User: The target is rare lipoprotein A from Enterobacterales.

Target sequence: MSAPAAAASGRFVVQVGAVSDQTRAQQYQQRLSQQFSVPGRVIQNGAVWRIQLGPFASKAEASALQQRLQTEAQLQSFIASAQ

Starting antibody Fv, each chain numbered sequentially: VH: EVQLQQSGPELVQPGASVKISCKTSGYTFTGDIMHWVKQSHGKSLEWIGGINPDDDETSYKQSFKDKATLTVDKSSSTAYMELNSLTSEDSAVYYCATGWVHYWGQGTLVTVSA VL: DILLTQSPAILSVSPGERVSFSCRASQSIGIGLHWFQQRINGSPRLLIEYADKRHSGIPSRFSGSGSGTDFTLTINSVESEDIADYYCQQPAGLRGTFGSGTKLEIK

Predicted starting complex, target first:
Amino acid sequence: MSAPAAAASGRFVVQVGAVSDQTRAQQYQQRLSQQFSVPGRVIQNGAVWRIQLGPFASKAEASALQQRLQTEAQLQSFIASAQ
Amino acid sequence: EVQLQQSGPELVQPGASVKISCKTSGYTFTGDIMHWVKQSHGKSLEWIGGINPDDDETSYKQSFKDKATLTVDKSSSTAYMELNSLTSEDSAVYYCATGWVHYWGQGTLVTVSA
Amino acid sequence: DILLTQSPAILSVSPGERVSFSCRASQSIGIGLHWFQQRINGSPRLLIEYADKRHSGIPSRFSGSGSGTDFTLTINSVESEDIADYYCQQPAGLRGTFGSGTKLEIK
Repeated sequence: MSAPAAAASGRFVVQVGAVSDQTRAQQYQQRLSQQFSVPGRVIQNGAVWRIQLGPFASKAEASALQQRLQTEAQLQSFIASAQ
Repeated sequence: EVQLQQSGPELVQPGASVKISCKTSGYTFTGDIMHWVKQSHGKSLEWIGGINPDDDETSYKQSFKDKATLTVDKSSSTAYMELNSLTSEDSAVYYCATGWVHYWGQGTLVTVSA
Repeated sequence: DILLTQSPAILSVSPGERVSFSCRASQSIGIGLHWFQQRINGSPRLLIEYADKRHSGIPSRFSGSGSGTDFTLTINSVESEDIADYYCQQPAGLRGTFGSGTKLEIK
């Protein structure tokens, strides 16, 4: 475990979408993880499942993926803290 | 259930400012971007900007960079949009939307009268 | 930012007819396109997410198709309650893009 303060705020994910169906969200996440060679997960927020790639140790690493998503797939995303 | 409750209609004079609120419940406020959308009477939906409540990062459509200011209050799960230097062209319904635009507020009518 | 171009601007049909709405993206966006309905004096309502998945509670007469740059919303038998404006939208990260809209009228 890293230091408590760093662990709580030191990890980043790239959120690439939200889908109202869990199975479809998992399929989309798996496809993106394979395409971009990064791990990912789906996590519920309200009635939608957020599609996240990562986690990354730094915001710079997350930003690099975000750029690849935009240039290679025309996908918008945003960076969030892993919670 | 997810709810986005916007503040009530505003009737304002040219040159004034207005601050619209969007109070949220039923989801994790910091988990998604809050977007703001303008719709003039009889016109299309127009994206104004978005704010990430987790880190306050904002992005604006170029035409709104000097018009709109987006903020959030995490403690009350409320997003705000301030419109400054109002003119008649700012008269519109303004919406907040989140959850990758799955959820929308009811809209706030702003009327700028001479 | 991409452009979403909807056509036609106005569709006029009789009840029970099949109608199709077109949305074209200026660049390929894969399946990353939503469709919304907005009735007079209402907020936009999500109909179709990610090109072809009906949102919960949306009648089966609505369907979506397409990928890449060309997308279609179809109502297979129009009902009077379907009078509305219809928008396509790229699912947004920090920035959003809406299509120009298509107005559906009933003759």

Expert: All structures and binding changes here are computed predictions, and none is measured.

User: How would binding shift with G to S at light position 93?

Expert: It would probably not shift. Light G93, in CDR-L3, only grazes the target's Q76, S77 and F78. Serine rests against S77 and F78 and hydrogen-bonds to the S77 backbone, but the added contact brings no clear benefit. The starting design remains the incumbent.

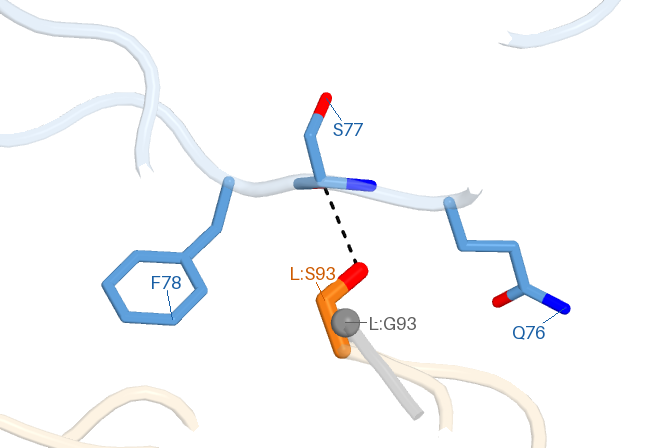
G to S at light 93 beside Q76, S77 and F78, with the old side chain gray, the new orange and target residues blue. The close-ups each come from a single predicted structure, whose polar contacts are dashed; the description keeps to bonds found in a majority of the models.

User: A colleague thinks D to E at light position 52, together with R to K at light position 95, weakens binding. Is that so?

Expert: Yes, the prediction agrees, and the incumbent stays. In CDR-L2, light D52 forms a salt bridge with target R24 that the longer glutamate fails to keep. In CDR-L3, the backbone hydrogen bond from light 95 to target Q76 also goes. Both edits preserve charge, so geometry may matter, but neither can be blamed alone.

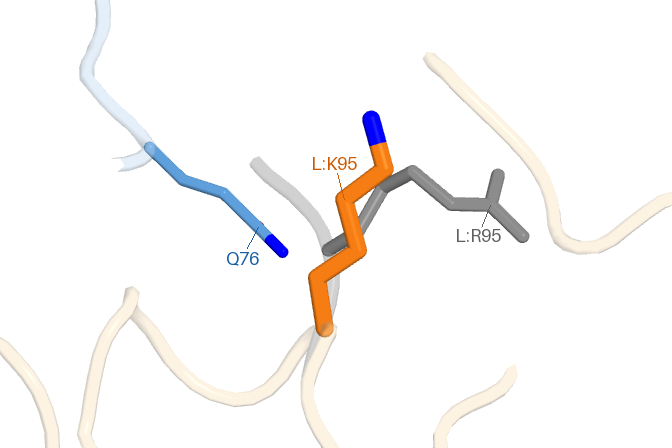
R to K at light 95, with target Q76.

User: Is binding preserved with Y to F at heavy position 103 and Y to W at light position 50?

Expert: Yes, essentially preserved in the prediction, so neither edit is carried forward. Lacking a hydroxyl, heavy F103 in CDR-H3 trades a hydrogen bond to the target's A47 backbone for packing against A47 and V48. Light W50 in CDR-L2 loses target Y28, keeps V19 and R24, and gains G17 and a bond to the A18 backbone.

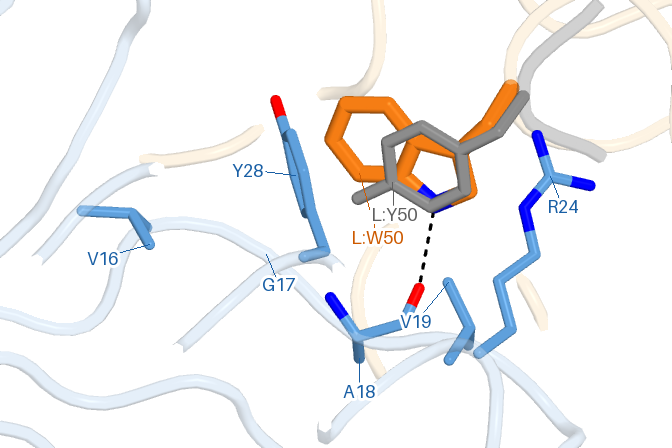
Y to W at light 50, with target V16 to V19, R24 and Y28.

User: What happens with D to S at light position 52 and G to A at light position 93?

Expert: Binding would probably stay level, leaving the incumbent in place. Light S52 gives up the salt bridge to target R24, while light A93 settles against Q76 and S77 and bonds to Q76 through its backbone. Either the bridge is dispensable or the alanine compensates for it.

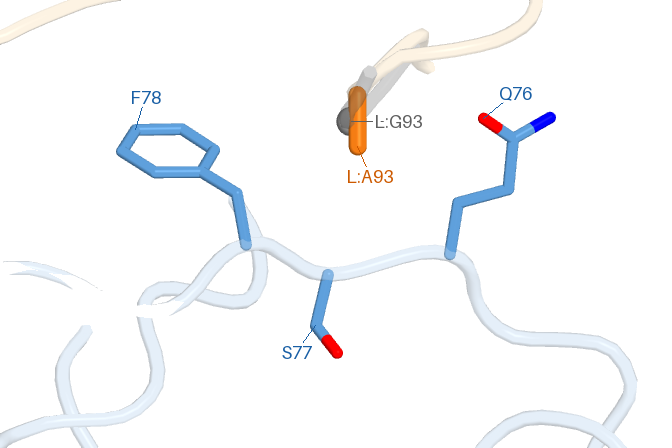
G to A at light 93, with target Q76, S77 and F78.

User: My colleague expects W to Q at heavy position 100 to bind more poorly. Does it?

Expert: No, predicted binding is comparable, and the incumbent stays. Heavy W100 in CDR-H3 covers the target strand from Q15 to A18, plus F78. The smaller glutamine reaches only G17 and A18, and light-chain contacts rearrange. The contacts don't explain why losing so much aromatic surface costs so little.

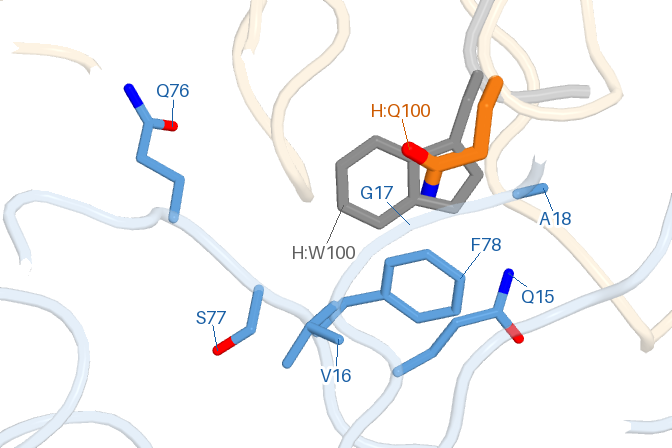
W to Q at heavy 100, with target Q15 to A18 and Q76 to F78.

User: Does binding survive T to S at heavy position 28?

Expert: Yes, it is predicted to be essentially unchanged, and the edit is left behind. This CDR-H1 residue bonds to target N45 through its backbone, which serine does equally well without the methyl group.

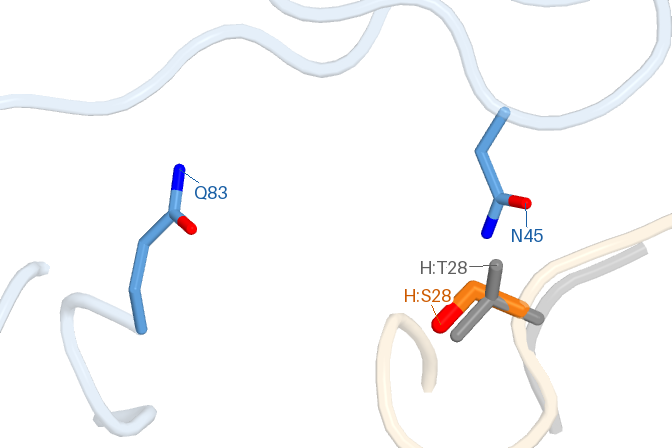
T to S at heavy 28, with target N45 and Q83.

User: How would Y to H at heavy position 103 affect binding?

Expert: Probably very little, so the incumbent holds. The shorter histidine loses the hydrogen bond to the target's A47 backbone and only brushes A47 and V48. Together with the phenylalanine candidate, this suggests that the bond is optional.

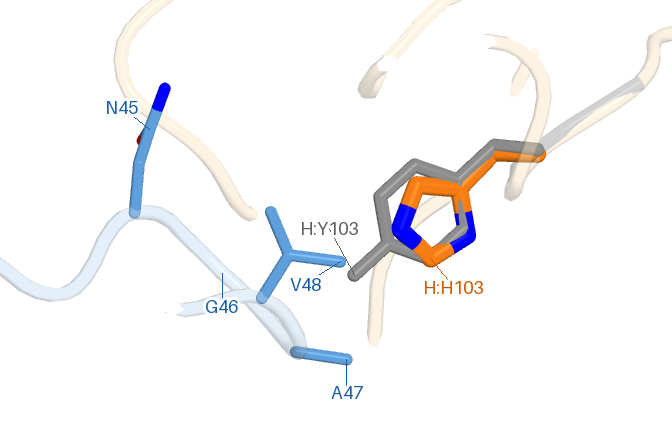
Y to H at heavy 103, with target N45 to V48.

User: Is my colleague justified in expecting weaker binding from Q to T at light position 90?

Expert: Yes, predicted binding is far weaker, and glutamine stays. Light Q90 in CDR-L3 hydrogen-bonds to Q76 and the Q74 backbone in a target loop. Threonine makes no lasting contact, probably because it is too short, and heavy D54 also loses its bond to the target's S81 backbone.

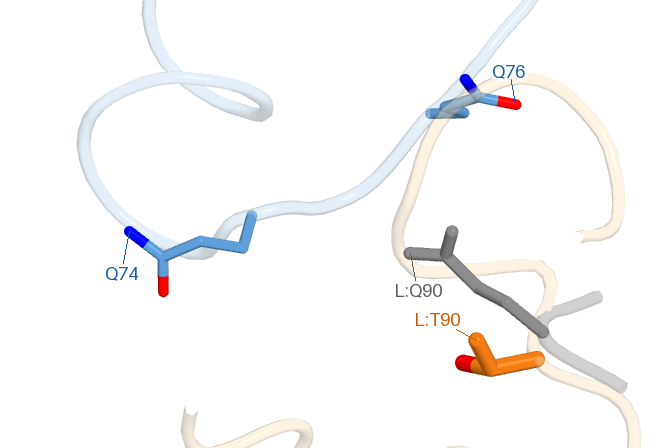
Q to T at light 90, with target Q74 and Q76.

User: Is binding preserved with E to K at light position 49?

Expert: No, it is greatly reduced in the prediction, and the edit is dropped. Light E49, a framework residue, lies against target V19 and S20 and hydrogen-bonds to the backbone and side chain of S20. Lysine's amine cannot accept hydrogen bonds as a carboxylate does, a plausible cause, though this candidate's placement is too uncertain to read contacts from.

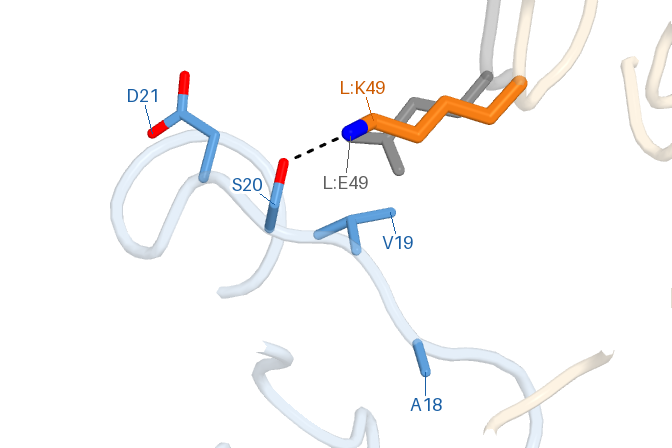
E to K at light 49, with target A18 to D21.

User: How would binding respond to D to T at heavy position 54?

Expert: It would likely weaken, so the incumbent stays. Heavy D54 in CDR-H2 hydrogen-bonds to the backbone and side chain of target S81, whereas threonine merely leans on it. Farther away, light Y50 loses target Y28 and light R95 loses its bond to Q76, so the cost may not be purely local.

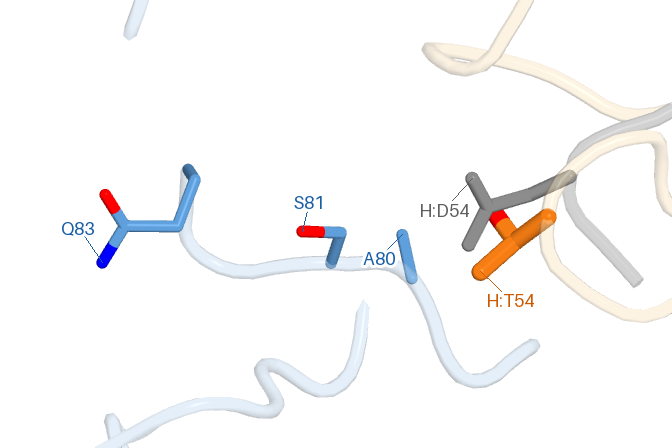
D to T at heavy 54, with target A80, S81 and Q83.

User: My colleague suspects that A to K at light position 92 lowers affinity. Is that true?

Expert: Yes, predicted affinity falls sharply, and alanine stays. Light A92 in CDR-L3 has no persistent contact. Lysine meets target Q76 and bonds to it through its backbone, but light R95 loses its own bond there, and the salt bridge to target K59 passes from heavy D55 to heavy E57. The long side chain may be shifting the whole fit.

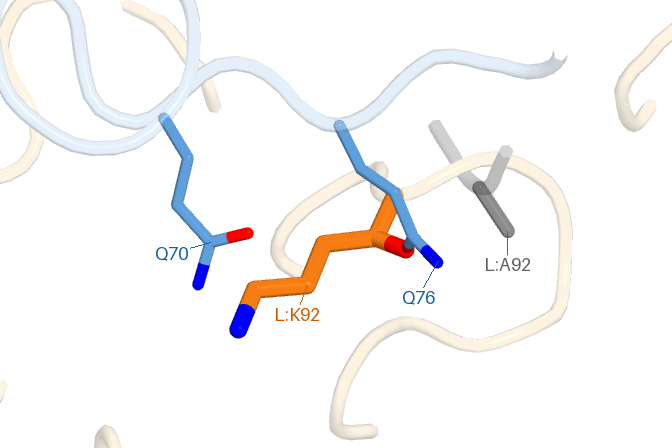
A to K at light 92, with target Q70 and Q76.

User: Does binding hold up with I to F at light position 29?

Expert: It is predicted to hold and improve, making this candidate the incumbent. Light I29 in CDR-L1 hardly reaches target Q74, while the larger ring rests against it. Neighbouring light G30 gains a backbone-to-backbone hydrogen bond with target A73, suggesting that the loop seats better against the helix end.

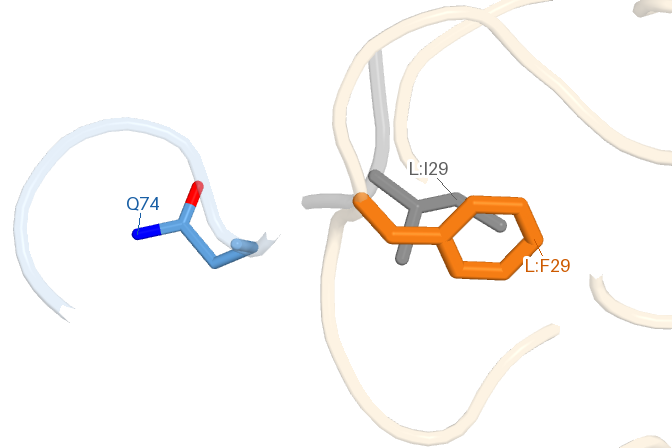
I to F at light 29, with target Q74.

User: On that incumbent, what does G to T at light position 93 do?

Expert: It would likely weaken binding, so glycine stays. Threonine presses on target Q76 where glycine only skims it, and light A92 gains a backbone bond there. However, hydrogen bonds are lost from light R95 to Q76, heavy D32 to N45 and heavy D54 to the S81 backbone. Serine and alanine were tolerated in earlier candidates, so branching may be the problem.

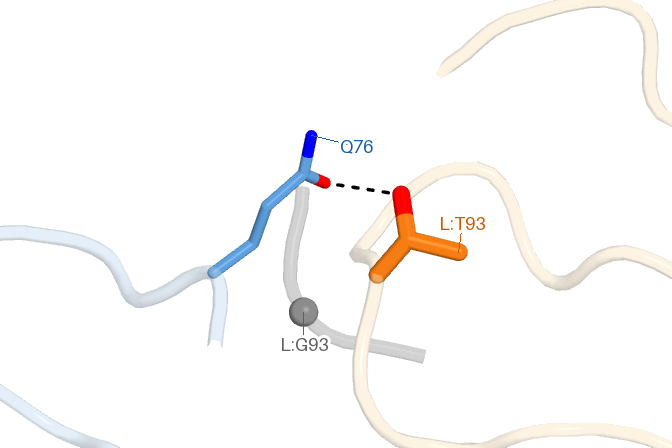
G to T at light 93, with target Q76 and the old binder overlaid on the new pose.

User: Would G to I at light position 30 bind more poorly, as my colleague thinks?

Expert: Yes, according to the prediction, and the incumbent holds. Isoleucine contacts the target's helical L32 and A73 and makes a backbone bond to R31, but forfeits glycine's backbone bond with A73. Glycine's small size and flexibility may allow a close approach worth more than the added packing.

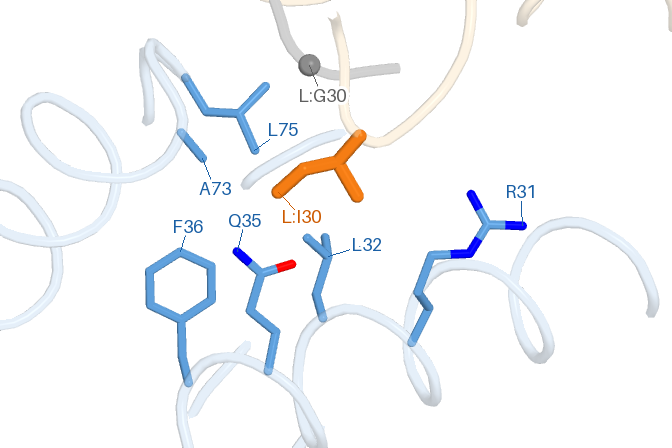
G to I at light 30, with target R31, L32, Q35, F36, A73 and L75.

User: Is binding retained with N to F at heavy position 52?

Expert: No, it is predicted to be much weaker, and asparagine stays. Heavy N52 in CDR-H2 hydrogen-bonds to the backbone of I79 on a target strand. Phenylalanine cannot make that bond and may be too bulky, though no reliable bound arrangement emerges to confirm this.

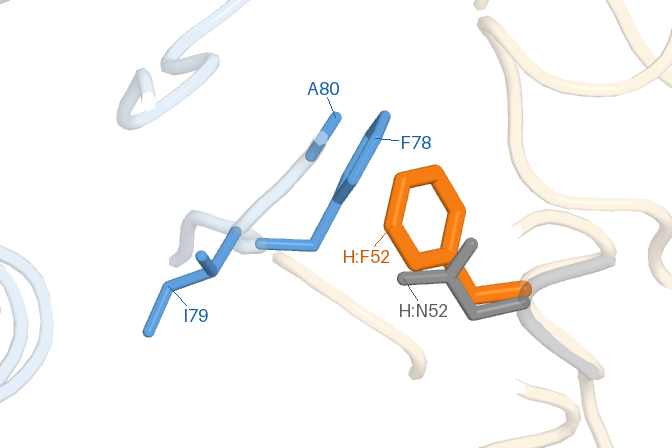
N to F at heavy 52, overlaid on the earlier design's pose, with target F78, I79 and A80.

User: How would binding change with L to K at light position 94?

Expert: It would probably strengthen, and this candidate becomes the incumbent. Light L94 in CDR-L3 has only glancing contact with target Q76 and S77. Lysine bonds to Q76 through its backbone, and heavy H102 gains contact with target A18. No new salt bridge appears, so loop positioning is a likelier explanation than charge pairing.

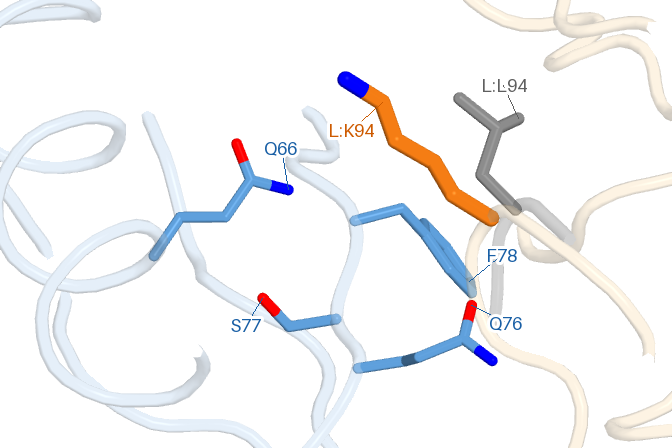
L to K at light 94, with target Q66 and Q76 to F78.

User: My colleague expects poorer binding from G to L at heavy position 31 with K to Y at light position 53. Do you agree?

Expert: No, predicted binding is stronger, and both edits enter the incumbent. In CDR-H1, heavy G31 only skirts target Q15, R50 and F78, while leucine nestles against N45. In CDR-L2, light Y53 keeps lysine's contacts with target D21 and R24 and adds a hydrogen bond to D21. Removing a positive charge beside R24 could also help, but the edits' contributions cannot be separated.

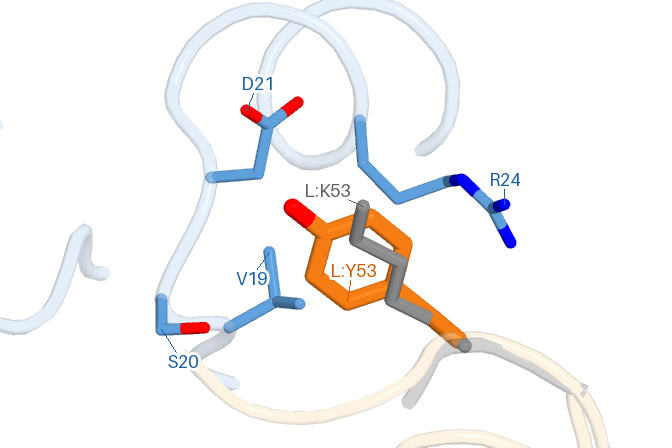
K to Y at light 53, with target V19, S20, D21 and R24.

User: Is binding preserved with D to H at heavy position 54?

Expert: Yes, essentially preserved in the prediction, so the incumbent stays. Histidine gives up the hydrogen bonds to target S81 but lies along I79, A80 and S81. Light I31 gains target L75, while light G30 loses its bond with A73. Broader packing may make up for the lost bonds in a way threonine's does not.

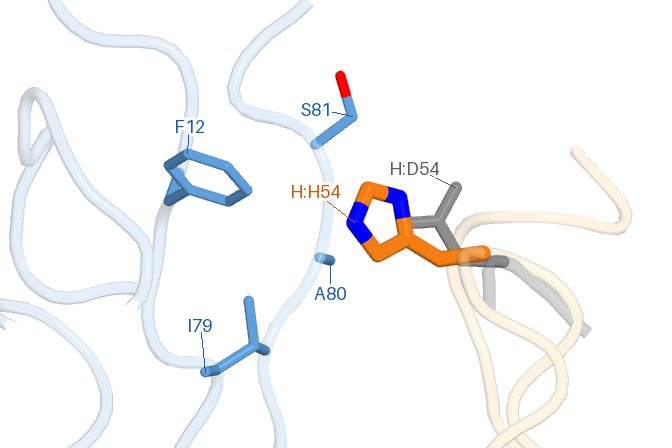
D to H at heavy 54, with target F12, I79, A80 and S81.

User: Which design is best overall, and what does this target want?

Expert: The best carries I to F at light 29, K to Y at light 53, L to K at light 94 and G to L at heavy 31. It is predicted to bind far better than the start, with a confidently modelled interface.

Its sequence is: VH: EVQLQQSGPELVQPGASVKISCKTSGYTFTLDIMHWVKQSHGKSLEWIGGINPDDDETSYKQSFKDKATLTVDKSSSTAYMELNSLTSEDSAVYYCATGWVHYWGQGTLVTVSA VL: DILLTQSPAILSVSPGERVSFSCRASQSFGIGLHWFQQRINGSPRLLIEYADYRHSGIPSRFSGSGSGTDFTLTINSVESEDIADYYCQQPAGKRGTFGSGTKLEIK

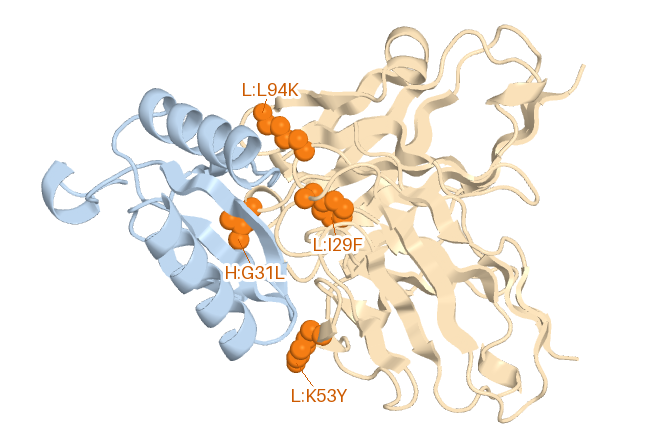
The final complex, with the target pale blue, the binder pale orange and side chains that differ from the start as orange spheres.

The predictions favor keeping polar side chains that reach the target's backbone: light E49 at S20, light Q90 at the loop around Q76, and heavy N52 at I79. At target S81, heavy 54 can be a hydrogen-bonding aspartate or a broadly packing histidine.

They also favor lysine at light 94, the pairing of heavy L31 at target N45 with light Y53 at D21, and phenylalanine at light 29 beside glycine at light 30. That ring may act by shaping its loop, since its own Q74 contact does not persist in the final complex. Heavy 28, 100 and 103 tolerate the replacements tried.

The predictions disfavor charge reversal at light 49, threonine at light 90, light 93 or heavy 54, bulk at light 30, light 92 or heavy 52, and light E52 combined with light K95. Added contact is favored only when the rest of the interface stays well seated.